# Reading a nanobody interface on a GntR family protein

The target comes from a Pseudomonadota GntR family transcriptional regulator/aminotransferase: MRDTLELQQGAMLAAAARYFPAATRVTRPAGGYFLWFEFPEQVDSLQVFQMALAQGISLAPGPIFSASQRFKNCARLNYGTPWDERSEQAMAMLGRIIASF

The starting binder is a nanobody (VHH): EVQLVESGGGVVQPGGSLRLSCAASGFTLSDSNNYWYRQAAGIERELIASIYWSGGTQYVDSVKGRFTISRDNSENTMYLQMNSLRAEDTGLYYCASLDLGGRREFPLSNKYWGQGTLVTVSS

Predicted starting complex, target first:
């Protein structure tokens, strides 16, 4: 069915709306299976990446997308895998990490 | 002013059915991701069903096959048809929407909640 990625994107958006700070902005790209998040300005996404990786959670922090290391409070999250309880738990843990800043 | 208003809750016997409604004003449900949550006493709200801007639907395992989420775009209203109700389905049912606004970029503060409608399943 053509809708598998659509359902997975919706699940990630629902989880982000539940666990991430309300001021977070989300960009949906025209294609692909990623969402771009801009967290509140105090959030350091490289530190979020390191803290998340220590919990077995991988994301792409914003600074890796710019030679001048812009996007310090941004990250790219992949929704290209089936959504399950581990996905929900990962988003909850990310929310806690983001809120610690 | 954005508003979501639930209705249709009530008392029903196990095995029975209810249809909940969620009327939206101030934004368009077909440009939004829309959800039903429920909250049993002493438990955090649980997402149970979703209908996305595209019309795609998703359910948690505990309600699959028993609950159906739907949307009437002309009435800007979404529904939850609940069949084969069980005692553990008792709780306060909330509709919620993340308004995408037809845009590629939006804040998560675009999430709106209704006030809830009570469903009691008791013998």
């Amino acid at each position: 069915m053509r809708d598998t990625l659509e359902l997975q994107q919706g699940a990630m958006l629902a989880a982000a709306a539940r666990y991430f700070p309300a001021a977070t902005r989300v960009t949906r790209p025209a294609g692909g299976y990623f969402l771009w998040f801009e967290f509140p300005e105090q959030v350091d996404s490289l530190q979020v990446f390191q803290m998340a990786l220590a919990q077995g959670i991988s994301l792409a922090p914003g600074p890796i997308f710019s030679a001048s290391q812009r996007f310090k409070n941004c990250a790219r999250l992949n929704y290209g895998t089936p959504w399950d309880e581990r996905s929900e738990q990962a988003m909850a843990m990310l929310g806690r990490i983001i809120a610690s800043f | 002013e954005v508003q979501l208003v639930e209705s249709g809750g009530g008392v029903v016997q196990p095995g029975g059915s209810l249809r909940l409604s969620c009327a939206a004003s101030g934004f368009t449900l077909s440009d939004s991701n829309n959800y039903w949550y429920r909250q049993a006493a002493g438990i955090e709200r649980e997402l149970i069903a979703s209908i996305y801007w595209s019309g795609g639907t998703q359910y948690v395992d505990s309600v699959k096959g028993r609950f159906t989420i739907s949307r009437d775009n002309s009435e800007n209203t979404m529904y939850l048809q609940m069949n084969s109700l069980r005692a553990e389905d008792t709780g306060l049912y909330y509709c919620a929407s993340l308004d995408l606004g037809g845009r590629r970029e939006f804040p998560l503060s675009n999430k709106y909640w209704g006030q809830g409608t009570l469903v009691t399943v008791s013998s």

Numbering runs sequentially along each chain, not by an antibody scheme. All structures and effects described here come from computation, not experiment.

The target site comprises a helix spanning Asp3 to Arg18, a loop around Ala22, and a short strand leading to Arg28. The binder's CDR1 and CDR2 loops face the helix, while CDR3 reaches both helix and strand. Each round is compared with the reference, the best design so far.

## CDR3 and CDR2 along the helix

Round 1 makes the swap K111L in CDR3, where lysine rests against target Ala17. With it in place, predicted binding is stronger than for the starting design, and the variant becomes the reference. Leucine keeps the same contact, so an uncharged side chain may simply suit alanine's methyl group better.

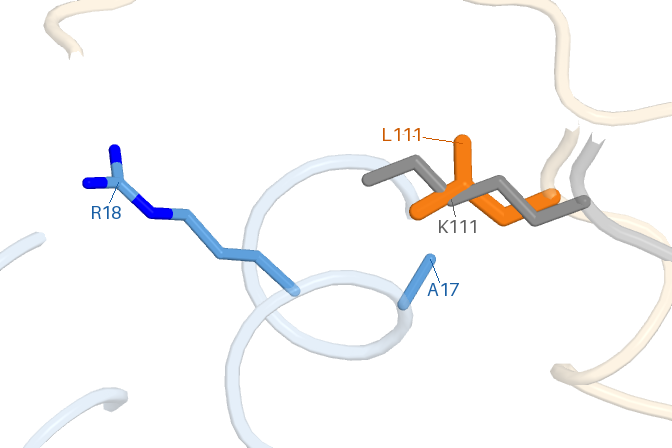
K111L near target Ala17 and Arg18, with the old side chain gray, the new one orange and target residues blue. The close-ups each come from a single predicted structure, whose polar contacts are dashed; a bond that most other predictions lack is treated as absent in the text.

Round 2 tries L108Y. Binder Leu108 nestles among target Ala16, Ala17, Phe20, Thr24 and Val26, with a backbone hydrogen bond to Thr24. In this model, the swap appears to leave the binder far worse at binding. The variant cannot be placed reliably, perhaps because tyrosine overfills this largely nonpolar pocket.

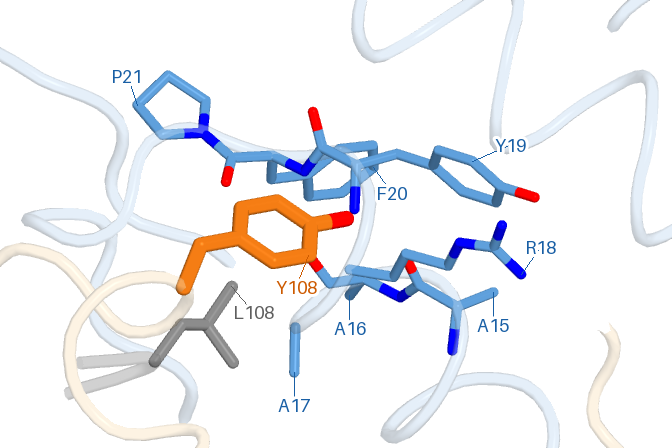
L108Y overlaid on the earlier pose, beside target residues Ala15 to Pro21.

Round 3 pairs T57W, at a CDR2 threonine that grazes target Leu7, with L108T in that same pocket. Together they are predicted to strongly disfavor binding, and no dependable pose emerges. Threonine may underfill the pocket, but the added tryptophan could also be responsible.

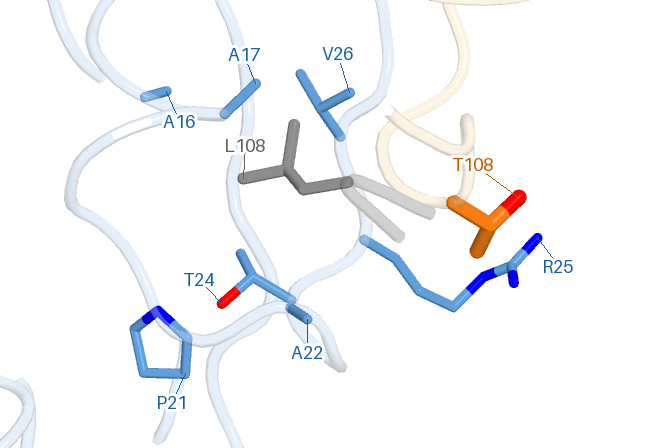
L108T overlaid on the earlier pose, near target Ala16, Ala17, Thr24 and Val26.

Round 4 makes G56L at a CDR2 glycine with no consistent target contact. With leucine in place, computed binding is stronger than for the reference, and the swap is kept. Leu56 lies against target Asp3, Glu6 and Leu7, probably covering helix surface that glycine cannot reach.

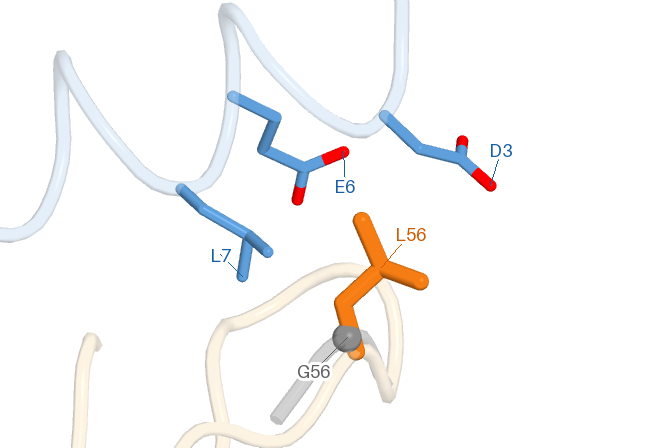
G56L beside target Asp3, Glu6 and Leu7.

## Around target Leu13, Ala17 and Arg28

Round 5 tests L98Y, at a CDR3 leucine touching target Leu13 and Ala17. The swap appears to leave the modelled binder much worse at binding. Its placement is uncertain, but a rigid ring with a polar tip plausibly fits this nonpolar patch poorly.

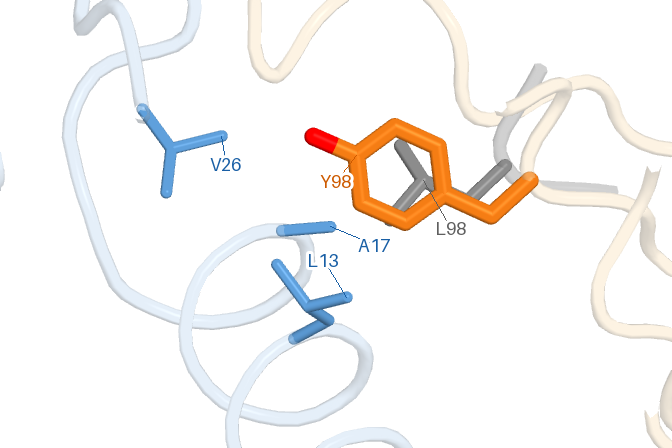
L98Y with target Leu13, Ala17 and Val26.

Round 6 combines L100H and L111Y, whose leucines contact target Arg28 and Ala17, respectively. The pair disfavors predicted binding and is dropped. His100 packs against and hydrogen-bonds to Arg28, and Tyr111 reaches target Arg18 as well as Ala17. However, binder Leu56 loses target Leu7, and binder Leu108 loses target Ala22. The new contacts may come at the expense of packing elsewhere, though neither swap can be singled out.

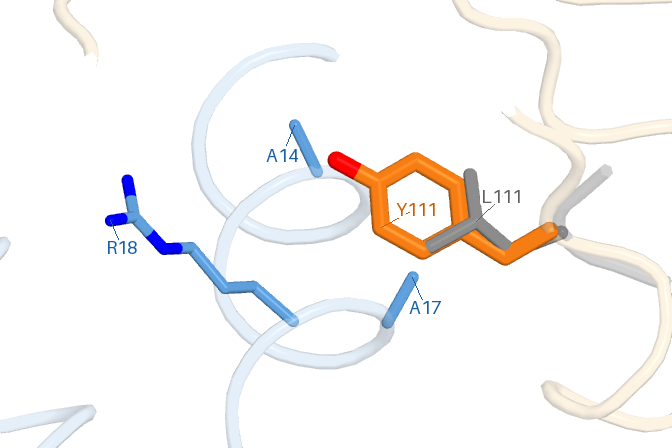
L111Y with target Ala14, Ala17 and Arg18.

Round 7 combines W53T, at a CDR2 tryptophan lying on target Glu6, with L111T, at the leucine beside target Ala17. With both in place, predicted binding is stronger, and both enter the reference. Thr53 makes no lasting contact, while Thr111 still meets Ala17. Binder Leu98, Leu100 and Arg104 lose their packing against target Ala17, Arg28 and Ala30, respectively. The contacts do not explain the gain, and the credit belongs to the pair.

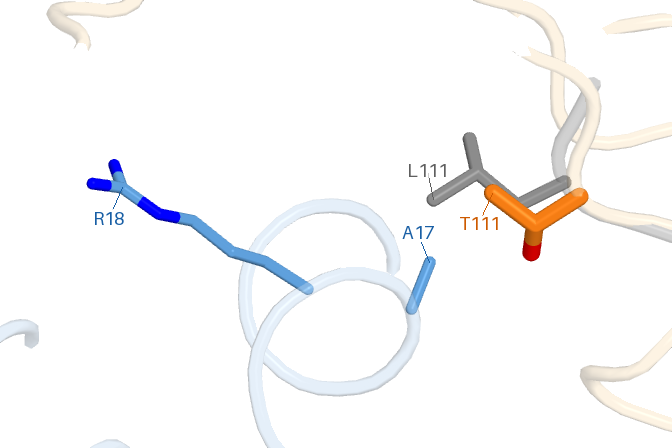
L111T beside target Ala17 and Arg18.

Round 8 makes N33A in CDR1, where asparagine only brushes target Gly10 and Leu13. In this model, the swap appears to leave the binder far worse at binding. Alanine has no stable target contact, but so small a loss hardly explains the result. Asparagine may help support the binder's own loops.

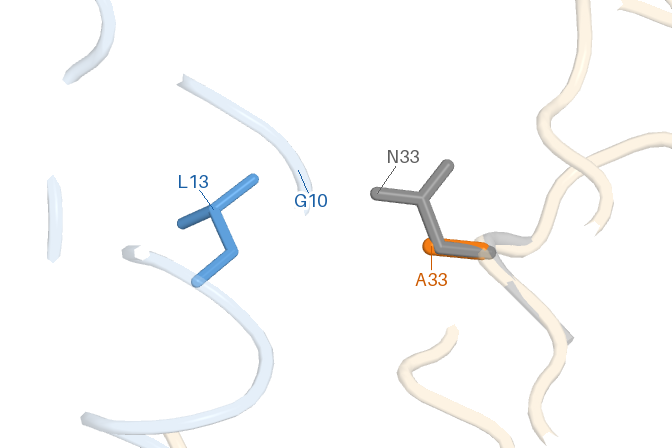
N33A near target Gly10 and Leu13.

Round 9 joins L98G and F106Q. Both original residues touch target Leu13, and binder Phe106 also lies against target Val26 and Arg28, with a backbone hydrogen bond to Val26. These CDR3 swaps heavily disfavor computed binding, leaving no trustworthy pose. Stripping hydrophobic bulk from around Leu13 is a likely cause, although each swap's share is unknown.

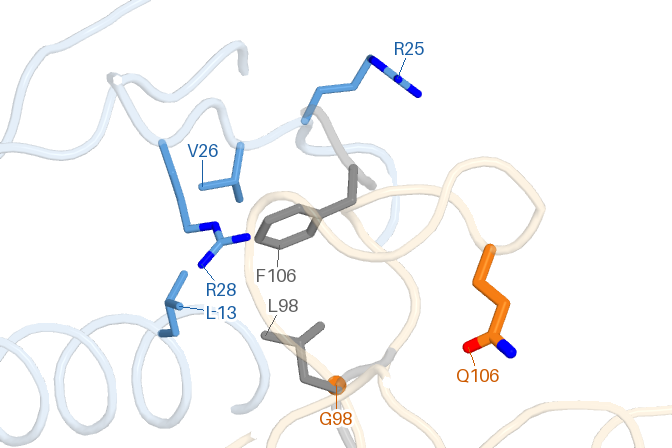
L98G and F106Q overlaid on the earlier pose, with target Leu13, Arg25, Val26 and Arg28.

Round 10 tries L100V, at a leucine that now only skims target Arg28. With valine in place, predicted binding is much weaker than for the reference. Val100 holds no regular contact, the pose shifts, and binder Leu98 leaves target Leu13. Leucine's particular shape may help position CDR3, which would also fit the histidine variant in round 6.

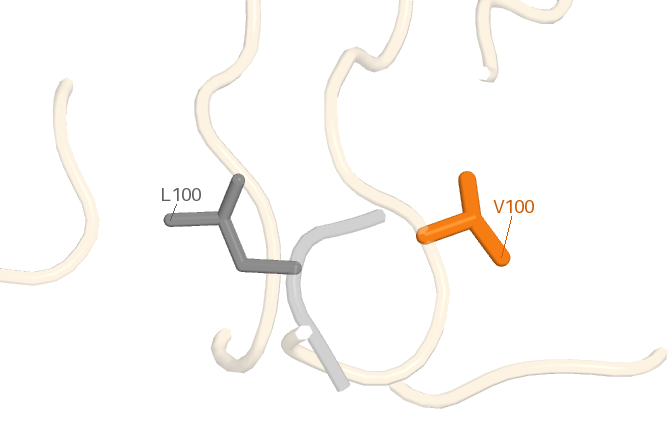
L100V with the old binder overlaid on the new pose and no target residue near enough to draw.

## The helix face, loop and strand edge

Round 11 makes Y52F in CDR2, where tyrosine covers target Leu7 and Gly10. The swap appears to leave the modelled binder far poorer at binding. Phenylalanine lacks only the hydroxyl, yet keeps no steady hold on the target. That hydroxyl may orient the ring or its loop, though the contacts reveal no partner for it.

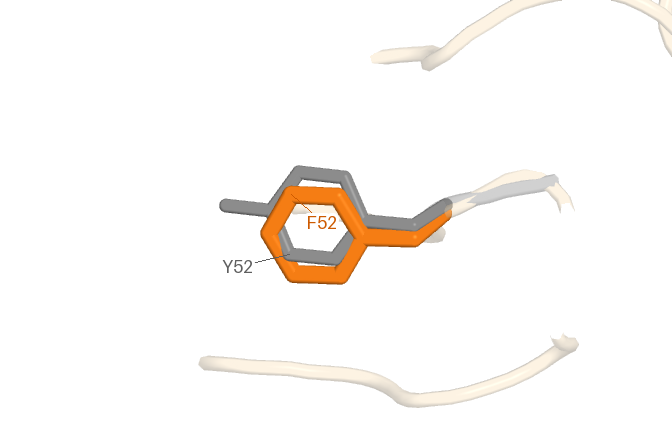
Y52F with the old binder overlaid on the new pose and no target residue within drawing range.

Round 12 tests S109I, at a serine that touches target Ala22 and shares a backbone hydrogen bond with it. This CDR3 swap disfavors predicted binding. Isoleucine retains both interactions, so the contacts offer no explanation. A bulky, branched side chain may suit the local backbone less well.

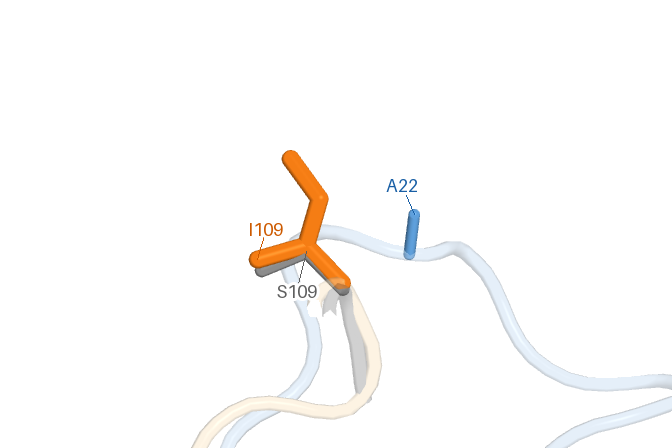
S109I beside target Ala22.

Round 13 makes T111I, at the threonine against target Ala17. With isoleucine in place, computed binding is weaker than for the reference. The Ala17 contact persists, binder Glu44 gains a salt bridge to target Arg18, and binder Arg104 regains target Ala30. These additions leave the decline unexplained, and show that more contacts need not mean a better prediction.

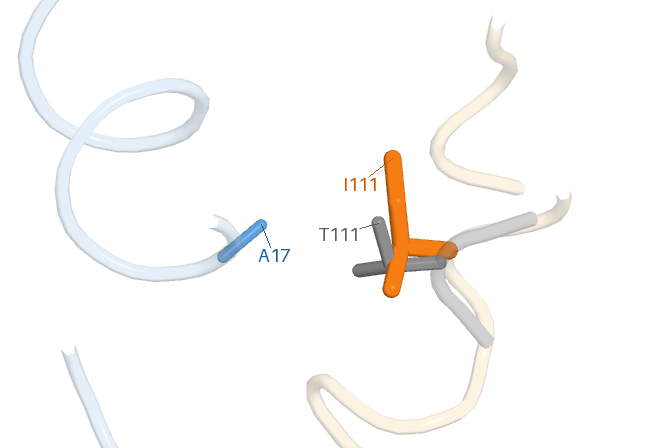
T111I beside target Ala17.

Round 14 tries R104T. Binder Arg104 leans on target Arg28, and their backbones share a hydrogen bond. In this model, the swap appears to leave the binder no better or worse at binding, so the reference keeps arginine. Threonine loses the packing but preserves the bond, suggesting that the backbone matters most here.

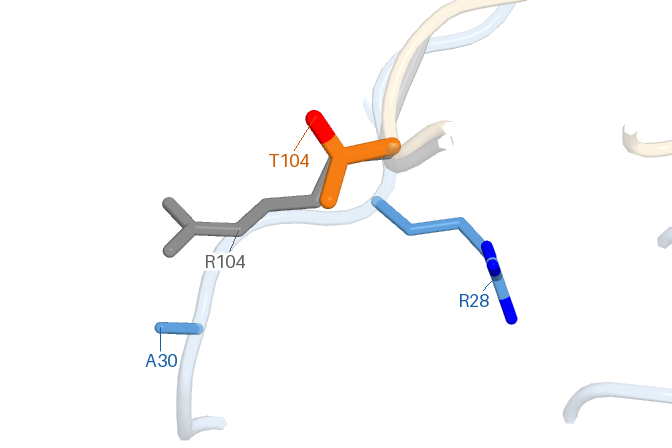
R104T with target Arg28 and Ala30.

Round 15 makes Q58F, at a glutamine resting on target Leu7. This CDR2 swap is predicted to sharply disfavor binding, and no reliable pose is found. Although Leu7 is hydrophobic, a rigid ring may not fit where flexible, polar glutamine does.

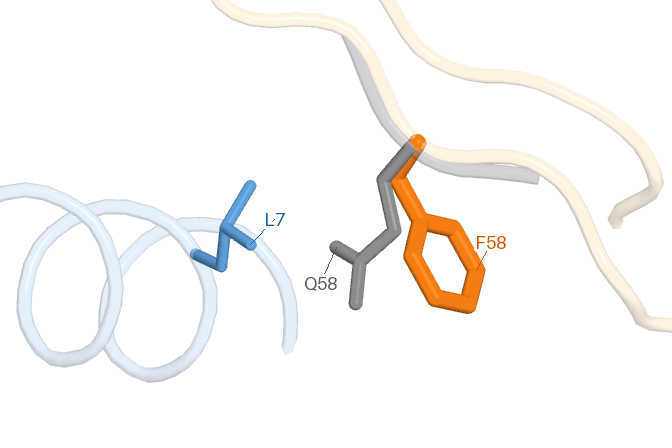
Q58F overlaid on the earlier pose, beside target Leu7.

Round 16 combines F106H and L108I. Binder Phe106 contacts target Leu13, Val26 and Arg28, binder Leu108 fills the pocket beside target Phe20, and both make backbone hydrogen bonds to the target. With these swaps in place, predicted binding is far weaker, and the binder has no convincing placement. Histidine is more polar than phenylalanine, and isoleucine branches closer to the backbone than leucine, so either could spoil the fit.

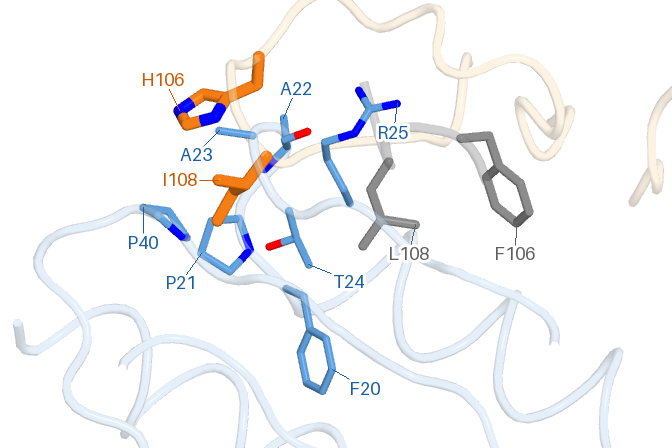
F106H and L108I overlaid on the earlier pose, with target Phe20 to Arg25 and Pro40.

## The whole interface

The best design is the reference from round 7, carrying W53T, G56L and K111T relative to the start. Its predicted binding is far better than the starting design's, and its interface is modelled with confidence.

Its sequence is: EVQLVESGGGVVQPGGSLRLSCAASGFTLSDSNNYWYRQAAGIERELIASIYTSGLTQYVDSVKGRFTISRDNSENTMYLQMNSLRAEDTGLYYCASLDLGGRREFPLSNTYWGQGTLVTVSS

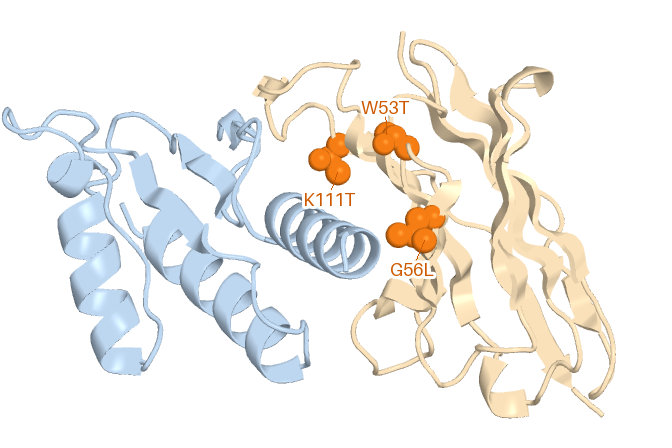
The final complex, with the target pale blue, the binder pale orange and side chains that differ from the start as orange spheres.

The predictions favor a CDR3 that combines hydrophobic packing with backbone pairing. Binder Leu98 and Phe106 cover target Leu13, while binder Leu108 fills the pocket between helix and strand. The backbones of binder residues 104, 106, 108 and 109 bond to target Arg28, Val26, Thr24 and Ala22, respectively. Binder Glu105 adds a salt bridge to target Arg25, though no swap tests its value.

Along the helix, the predictions favor a binder with tyrosine at 52, leucine at 56 and glutamine at 58. Position 111 seems best served by a compact, uncharged residue, with threonine arriving alongside Thr53 and outranking isoleucine. Position 109 prefers serine to isoleucine, whereas 104 accepts arginine or threonine.

The swaps to avoid, by these predictions, put aromatic rings at binder positions 58, 98 or 108, or make the hydrophobic core smaller or more polar. Binder Asn33, Tyr52 and Leu100 are also best retained, since even modest trimming at these positions carries a large predicted cost.